Shaping a nanobody to the strands of a phage tail protein

The site on this phage tail protein from a Chloroflexota bacterium poses a problem of mixed chemistry. It is built largely from strands, where small hydrophobic side chains lie among threonines, arginines and glutamates. A binder must cover the greasy parts while finding partners for any polar groups it takes away from water. All structures and outcomes here come from computational prediction, and none has been measured in an experiment.

The target sequence is MAFVDGNGSRFRIADVNGVARDLSAFITEVRGLPGARSLYEVTALGDSGARFNPSVDAVEFTLRGIYDDTTSAGVDVVLGALRYHTSPVVFEYAPSGFAASKPRYTGECWVRSYELASRAGGPVSWQATLQVEGVTTRIVGT

The starting nanobody is QVQLQESGGGLVQAGGSLRLSCAASGSIYGINNMGWYRQAPGKQREFVAISTGRNAMYAGSVKGRFTISRDNAKNTVYLQMNSLEPEDTAVYYCNVGQGRRDYWGQGTQVTVSA

Co-folded model of the target and the binder:
Amino acid sequence: MAFVDGNGSRFRIADVNGVARDLSAFITEVRGLPGARSLYEVTALGDSGARFNPSVDAVEFTLRGIYDDTTSAGVDVVLGALRYHTSPVVFEYAPSGFAASKPRYTGECWVRSYELASRAGGPVSWQATLQVEGVTTRIVGT
Amino acid sequence: QVQLQESGGGLVQAGGSLRLSCAASGSIYGINNMGWYRQAPGKQREFVAISTGRNAMYAGSVKGRFTISRDNAKNTVYLQMNSLEPEDTAVYYCNVGQGRRDYWGQGTQVTVSA
């Protein structure tokens, strides 16, 4: 049995200028990708159980990490500017890294929030919440 | 199944331009992403650019010199490569994502001489 080590996961996102920024070194957790299918209920009185039809997906995901202000292209610069960006940006999440034979998830998203947390005795941390727009495409190379 | 055909590669001198094309055909019901990757000899395949149709993302090394665009009516993605440098020499691969699958082209050689 082979497990995927989360330390090999990669995440990149377009900054406000459309340049890919690999934020993986600052991220400790990616949660919520690829997300859940949205359904709506169409159950009739005569049905013996719930029946559903698909709806548009409304995926939201979270990034968490450790704050580091020593890089000019780090999380604070990239995600801070994206909070106010007026269009969605491209992102890519690769749970097993960017090897051609491994799955990657690509889509568009908005940065809904970027928040810092400070506490005595520990590193400054951050959390971002991102709203997927449209679909997230799973990519697995040949 | 989706088939991809790249074209537009070749030999060019530094400072020159090339335009790559990649046409998708076959079972097309809704292409999400189209993009370009490249692989130089002895190196790993690397990201160049991707387009979702409305938005694009570029590798930092090519931003400002390369432009990705799409013609959705023809299911074709283009890569306009300007100000080419010898470091851009590689086989360029088209990648197309549709639903939960992606497809790769056979690649087209770009060679930039000093």
């Amino acid at each position: 049995m082979a497990f995927v080590d989360g330390n090999g996961s990669r995440f990149r996102i377009a900054d406000v200028n459309g340049v890919a920024r690999d934020l993986s070194a600052f991220i400790t957790e990616v949660r919520g990708l690829p997300g859940a299918r949205s359904l709506y209920e169409v159950t009739a009185l005569g049905d013996s159980g719930a029946r559903f039809n698909p709806s548009v997906d409304a995926v939201e995901f979270t990034l968490r990490g450790i704050y580091d202000d020593t890089t000019s292209a780090g999380v604070d610069v990239v995600l801070g500017a994206l909070r106010y960006h007026t269009s969605p940006v491209v992102f890519e999440y690769a749970p097993s890294g960017f090897a051609a034979s491994k799955p990657r998830y690509t889509g568009e998203c908005w940065v809904r929030s970027y928040e810092l947390a400070s506490r005595a005795g520990g590193p400054v941390s951050w959390q971002a919440t991102l709203q997927v727009e449209g679909v997230t495409t799973r990519i697995v190379g040949t | 199944q989706v088939q991809l055909q790249e074209s537009g590669g070749g030999l060019v001198q530094a400072g020159g331009s090339l335009r790559l094309s990649c046409a998708a055909s076959g079972s097309i019901y809704g292409i999400n992403n189209m993009g370009w990757y490249r692989q130089a000899p002895g190196k790993q395949r690397e990201f160049v650019a991707i387009s979702t149709g409305r938005n694009a993302m570029y590798a930092g090394s090519v931003k400002g010199r390369f432009t990705i665009s799409r013609d959705n009516a023809k299911n074709t993605v283009y890569l306009q490569m300007n100000s080419l440098e010898p470091e851009d020499t590689a086989v360029y691969y088209c990648n197309v994502g549709q639903g939960r699958r992606d497809y790769w082209g056979q690649g087209t050689q770009v060679t930039v001489s000093a």

Numbering runs sequentially along each chain and follows no antibody scheme. Mutations are always in the binder, whose three variable loops are CDR1, CDR2 and CDR3. Each mutant is made from the working design, meaning the best so far, and compared with it.

We begin in CDR3 with G to Q at position 97 and R to G at position 100. G97 grazes target T137, while R100 sits near the like charge of target R138. The predicted interface is far worse than that of the working design. The mutant has no reliable pose, so whatever is gained by removing the repulsion does not carry the pair.

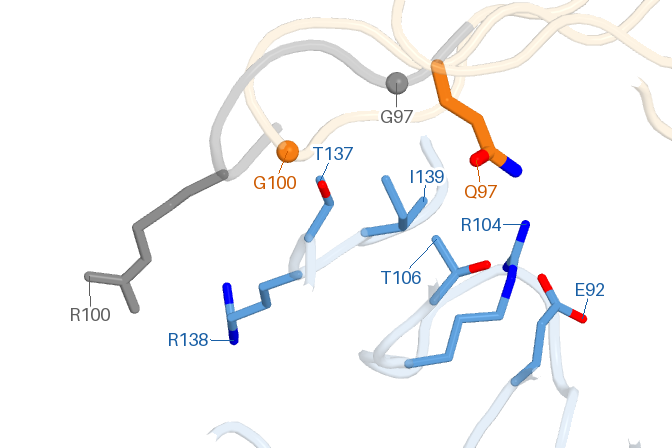
R to G at 100 and G to Q at 97 near target T137 and R138, with old side chains gray, new ones orange and target residues blue. The close-ups each come from a single predicted structure, whose polar contacts are dashed; the description keeps to bonds found in a majority of the models.

The next mutant combines I to N at position 31, a CDR1 residue with no consistent target contact, and G to Q at position 97 beside target T137. Set against the working design, it is predicted to be far worse. Again no trustworthy pose emerges. Suspicion falls on the shared glutamine, although it is not tested alone.

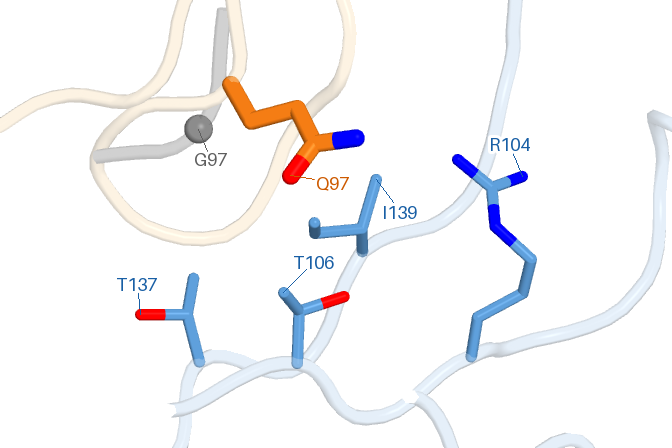
G to Q at 97, with target R104, T106, T137 and I139.

Now come N to P at position 32 in CDR1 and N to P at position 55 in CDR2. The asparagines pack against and hydrogen-bond to target T137 and E108, respectively. Applied to the working design, the pair is predicted to disfavor binding strongly, and the pose is uncertain. Proline has no hydrogen-bond donor and restricts the backbone, which could hurt either loop.

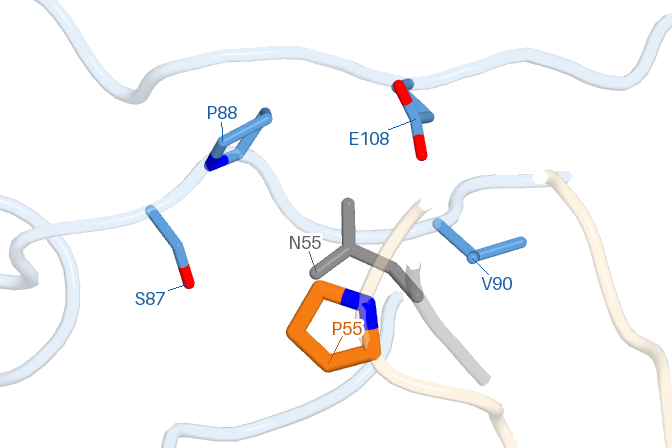
N to P at 55, laid onto the earlier pose, near target P88, V90 and E108.

Consider A to V at position 56 with G to Q at position 97. A56, in CDR2, brushes target A14, G18 and V90, and G97 brushes target T137. These mutations seem to diminish predicted affinity greatly, leaving no dependable pose. Q97 has now fared badly with three different partners, suggesting that this position needs glycine's small size or flexibility.

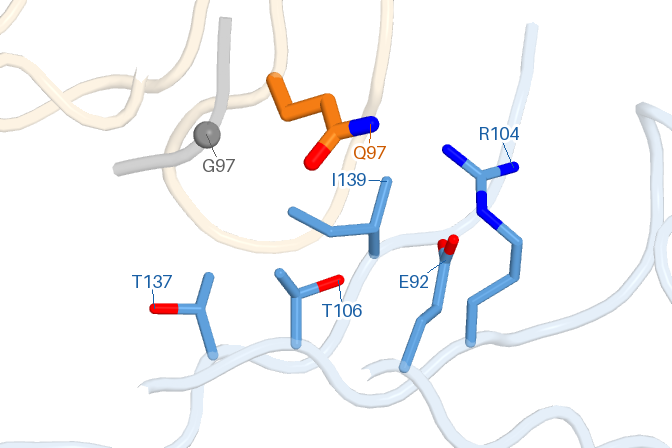
G to Q at 97, with target E92, R104, T106, T137 and I139.

Within CDR2, take T to G at position 52 and N to G at position 55. Both old side chains pack against and hydrogen-bond to target E108, and T52 also rests on target V90. If the binder acquires both glycines, the complex is expected to be more stable. G52 makes little contact, but the backbones of G53 and G55 now bond to target E108. Binder I50 reaches target V90 and binder R45 reaches target T142. Removing side chains probably lets the loop offer its backbone to the glutamate. This mutant becomes the working design.

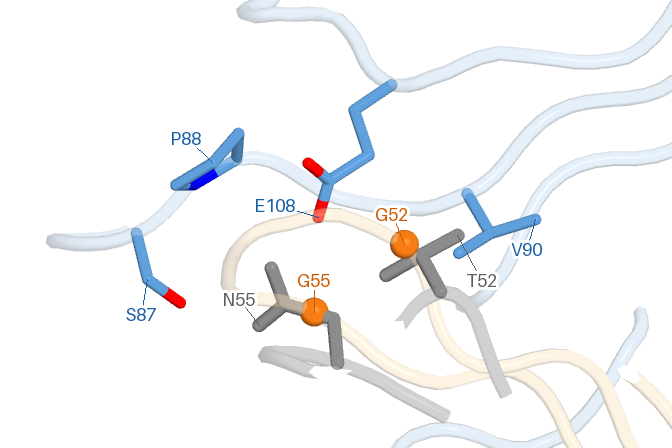
T to G at 52 and N to G at 55, near target P88, V90 and E108.

Next are A to V at position 56 and D to T at position 102. A56 skims target A14, G18 and V90, while D102 in CDR3 packs on target I139 and bonds to the backbone of target V140. The predicted interface is about as good as before, so the working design stays. V56 remains peripheral, and T102 keeps the packing without the bond. Valine's tolerance here adds to the case against Q97.

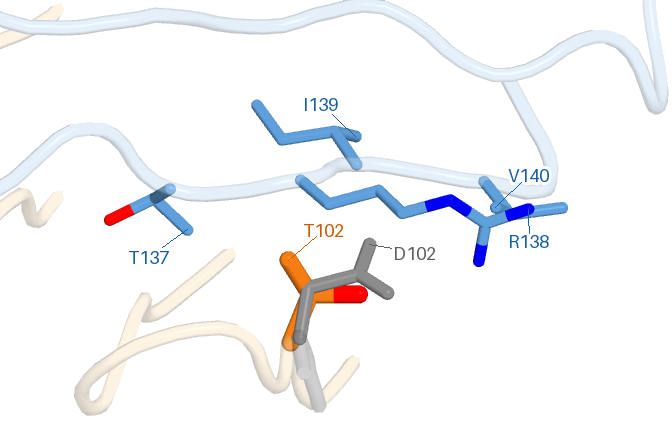
D to T at 102, with target T137, R138, I139 and V140.

The following mutant has G to N at position 55 and R to S at position 100. G55 bonds through its backbone to target E108, and R100 now only grazes target R138. Compared with the working design, the prediction is far worse. Yet N55 keeps the backbone bond and adds one to the backbone of target P88, while S100 stays marginal. Binder R45 leaves target T142, but other packing appears, so the contacts do not explain so large a drop.

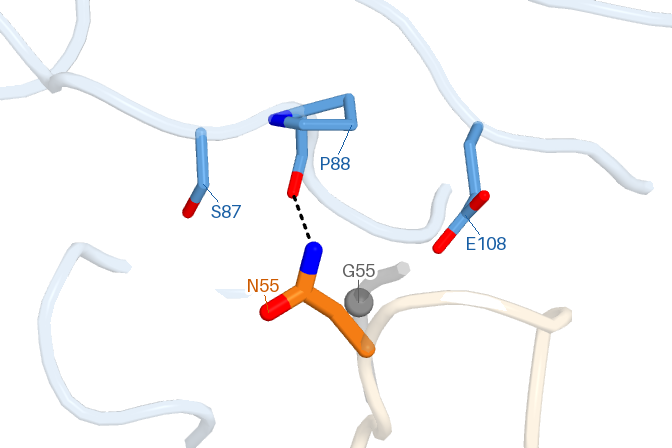
G to N at 55, with target S87, P88 and E108.

We turn to R to L at position 54 and G to H at position 97. R54 packs on target P88, bonds through its backbone to target E108 and forms a salt bridge with target E133. G97 lies lightly against target T137. Together the mutations are predicted to disfavor binding heavily, and no pose is credible. Leucine cannot form the salt bridge and histidine may crowd position 97, so either could be responsible.

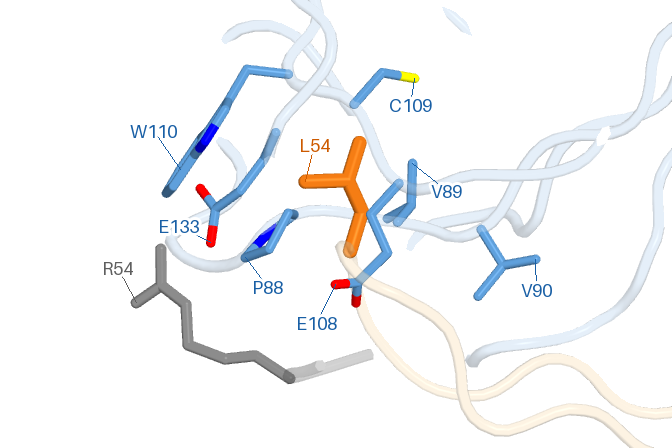
R to L at 54, laid onto the earlier pose, near target P88, E108 and E133.

Then come N to Y at position 32 and G to T at position 52. N32 packs on target V135 and bonds to target T137, whereas G52 scarcely meets target V90 and E108. The pair seems to cut predicted affinity sharply. Both new side chains bond to target E108, and T52 packs on target V90, but the N32 bond, the G53 backbone bond and the I50 packing disappear. These side chains may displace a better arrangement around the glutamate.

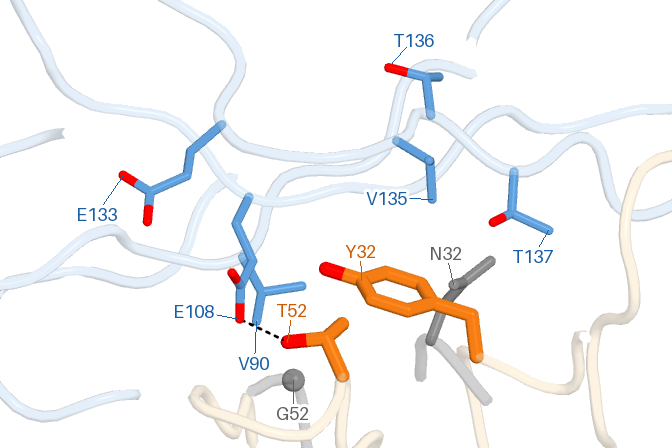
N to Y at 32 and G to T at 52, near target V90, E108, V135 and T137.

Another mutant joins G to R at position 55 with G to N at position 99. G55 makes its backbone bond to target E108, and G99 in CDR3 brushes target T136 and T137. With both mutations, the complex is expected to be much less stable. No reliable pose shows why. An arginine near a glutamate sounds attractive, but it may be too large for this spot.

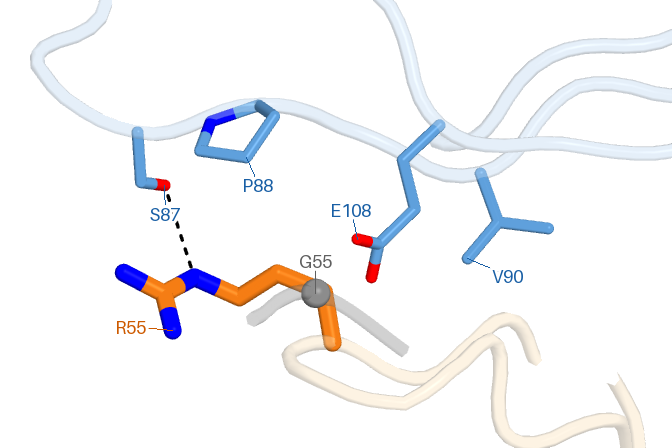
G to R at 55, with target S87, P88, V90 and E108.

Now take G to F at position 53 and R to Q at position 100. The G53 backbone bonds to target E108, and R100 is at the fringe of target R138. The predicted interface roughly equals that of the working design, which is retained. F53 preserves the backbone bond and Q100 packs on target R138. Position 53 apparently has room for bulk, and removing the like charge brings no evident benefit in this pairing.

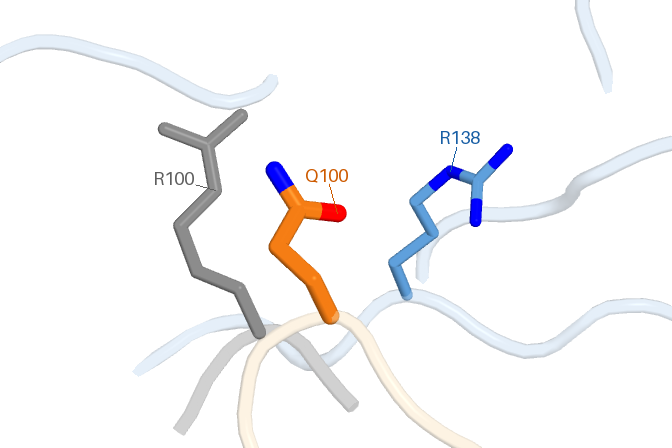
R to Q at 100, beside target R138.

Next we have Y to N at position 58 and R to W at position 100. Y58 in CDR2 pairs backbone to backbone with target G18 and A20, while R100 hardly touches target R138. Relative to the working design, this mutant is predicted to be worse. N58 keeps the pairing and W100 packs on target Y105 and R138. However, binder K63 and W104 lose bonds to the backbone of target N17 and V140, respectively, perhaps because the binder shifts.

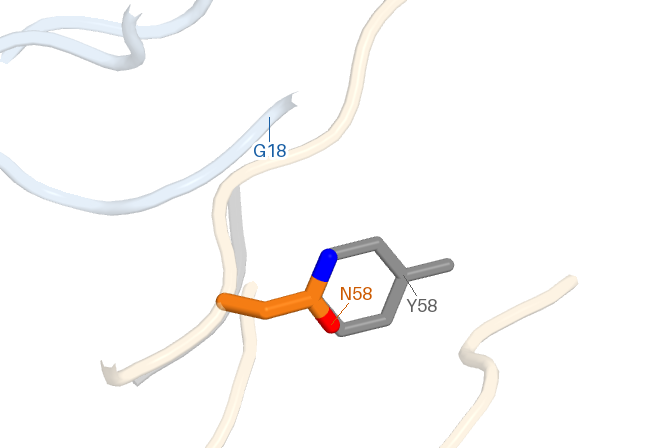
Y to N at 58, beside target G18.

Consider N to K at position 33 with Y to H at position 58. N33 in CDR1 bonds to the side chain and backbone of target T106, and Y58 pairs with target G18 and A20. Applied to the working design, they are predicted to be neutral for binding and are not kept. K33 packs on target T106 and I139, and H58 preserves the pairing. Packing by lysine's carbon chain may make up for the lost hydrogen bonds.

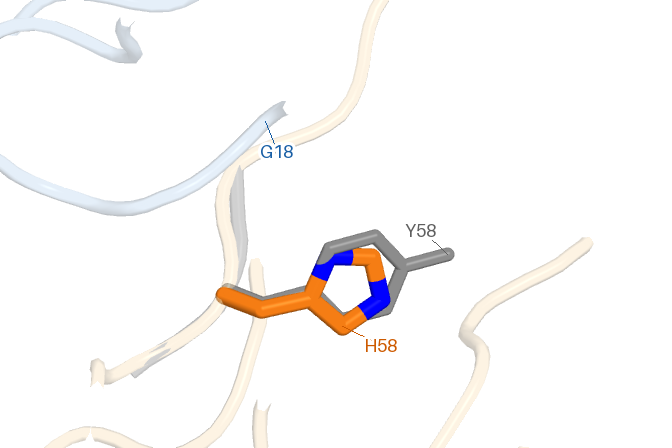
Y to H at 58, beside target G18.

Back in the middle of CDR2 are G to R at position 53 and G to S at position 55. Both glycines bond to target E108 through their backbones. The mutations seem to enhance predicted affinity. Both backbone bonds survive, S55 adds bonds to target E108 and the backbone of target P88, and binder R54 packs on target E133. A small hydroxyl plausibly fits without crowding, though R53 may also help by bringing positive charge near the glutamates. Both mutations enter the working design.

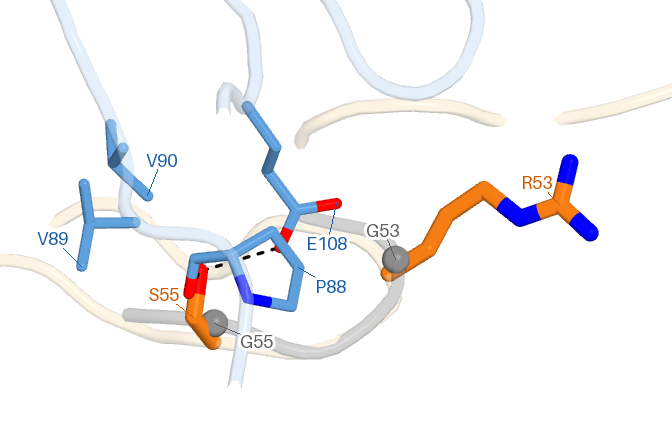
G to R at 53 and G to S at 55, near target P88, V90 and E108.

The next pair is G to N at position 52 and Y to K at position 58. G52 grazes target V90 and E108, and Y58 pairs with target G18 and A20. Should the binder acquire them, the complex is expected to be about as stable, so the working design stands. K58 keeps the pairing. N52 packs on target E108, perhaps offsetting the lost bonds from R53 to that glutamate and from S55 to target P88. Glycine is evidently not the only option at 52.

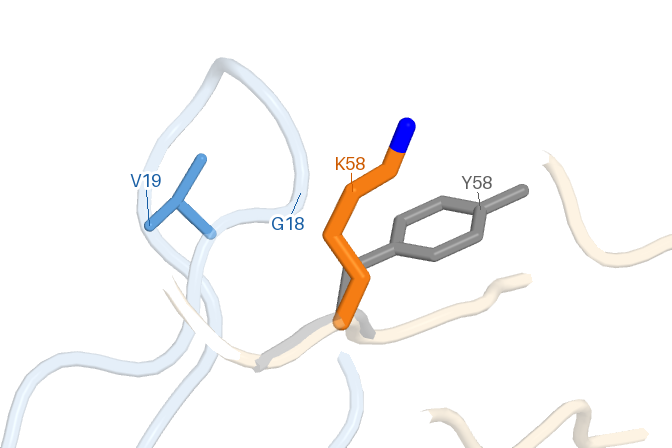
Y to K at 58, with target G18 and V19.

Here are M to V at position 57 and Y to V at position 58. M57 in CDR2 spreads over target I13, A14, A20 and V90, next to the backbone pairing of Y58. The predicted interface is worse than that of the working design. V58 still pairs, but V57 trades target I13 for V19. Binder K63 loses its bond to target N17 and approaches the like charge of target R21. Valine may be too short to replace methionine, though the two mutations cannot be separated.

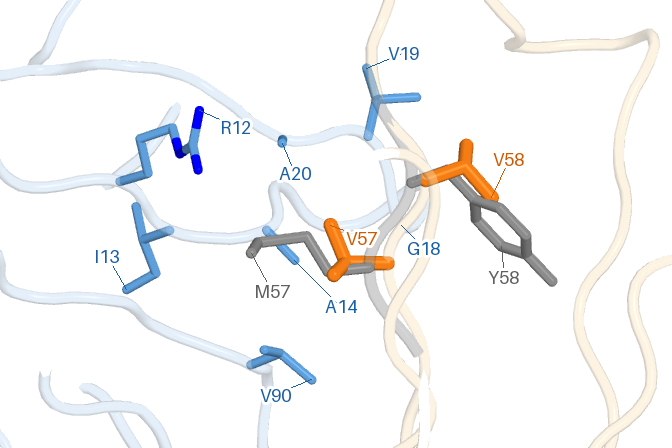
M to V at 57 and Y to V at 58, near target I13, A14, V19, A20 and V90.

We move to N to L at position 33 and G to E at position 99. In the current pose N33 only brushes target T106, G107 and T137, while the G99 backbone bonds to target T137. Against the working design, the prediction is better. L33 packs on target T106 and T137, E99 keeps the backbone bond, and binder Y37 packs on target R104. Threonines carry methyl groups, so leucine may suit them well. The negative charge of E99 could also help near target R138, although no salt bridge appears. Both mutations are carried forward.

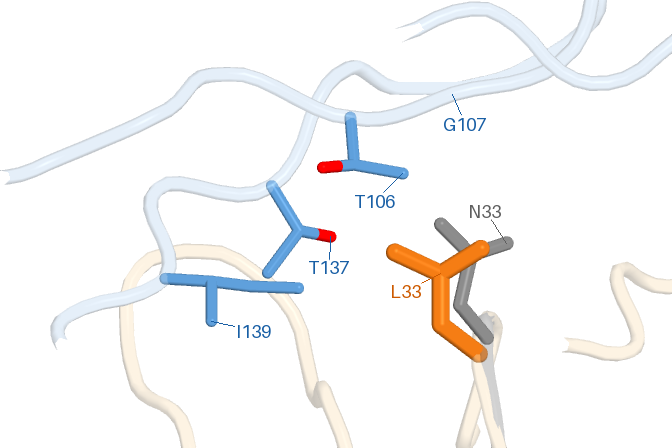
N to L at 33, with target T106, G107, T137 and I139.

Now consider G to T at position 52 and S to G at position 55. G52 makes slight contact with target V90 and E108, while S55 bonds to target E108 and P88. Applied to the working design, the pair is predicted to disfavor binding. T52 packs on target V90 and bonds to target E108, but the serine's side-chain bonds go, as does the R53 backbone bond. Each return of threonine costs that bond at 53, suggesting that it interferes with the loop's fit.

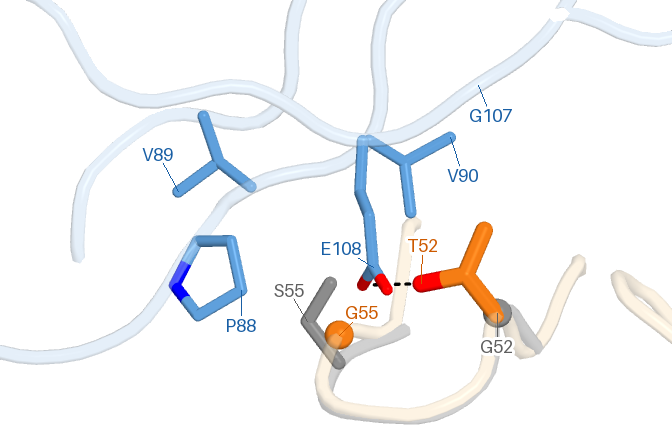
G to T at 52 and S to G at 55, near target P88, V90 and E108.

The best design overall is the one that gained L33 and E99, and it also carries G52, R53 and S55. It is predicted to bind far better than the starting nanobody, with a confidently modelled interface.

Its sequence is QVQLQESGGGLVQAGGSLRLSCAASGSIYGINLMGWYRQAPGKQREFVAISGRRSAMYAGSVKGRFTISRDNAKNTVYLQMNSLEPEDTAVYYCNVGQERRDYWGQGTQVTVSA

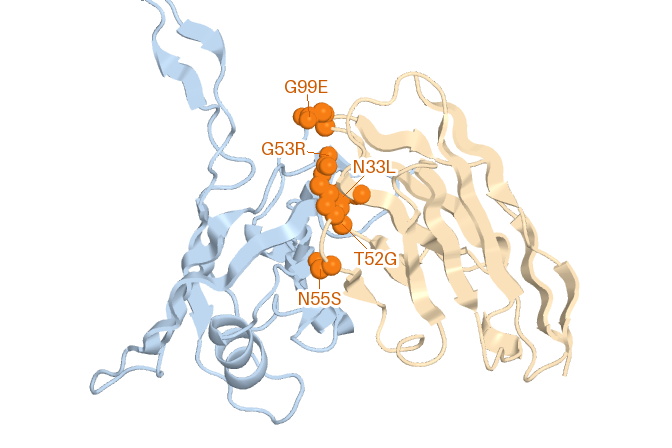
The final complex, with the target pale blue, the binder pale orange and side chains that differ from the start as orange spheres.

The predictions favor a CDR2 that presents the backbone of positions 53 to 55 to target E108. Glycine at 52 and serine at 55 suit this arrangement, 53 accepts large residues, and R54 pairs with target E133. Beside it, they favor hydrophobic cover from I50 on target V90 and from the long M57 across target I13, A14, A20 and V90. Position 58 pairs its backbone with target G18 and A20 whichever side chain is tried, although only histidine and lysine appear in mutants that match tyrosine.

On the other side of the site, the predictions favor leucine at 33 against target T106 and T137, with N32 and the backbone of 99 bonding to T137. Binder D102 and W104 hold the backbone of target V140, and framework residues Y37, R45, F47 and K63 extend the interface.

They argue against enlarging G97, placing proline at 32 or 55, restoring threonine at 52, putting asparagine or arginine at 55, and replacing R54 or M57 with shorter hydrophobic residues. No mutant that replaces R100 comes out ahead, despite the nearby like charge. Since every mutation is tested in a pair, these preferences remain inferences, firmest where the same pattern recurs with different partners.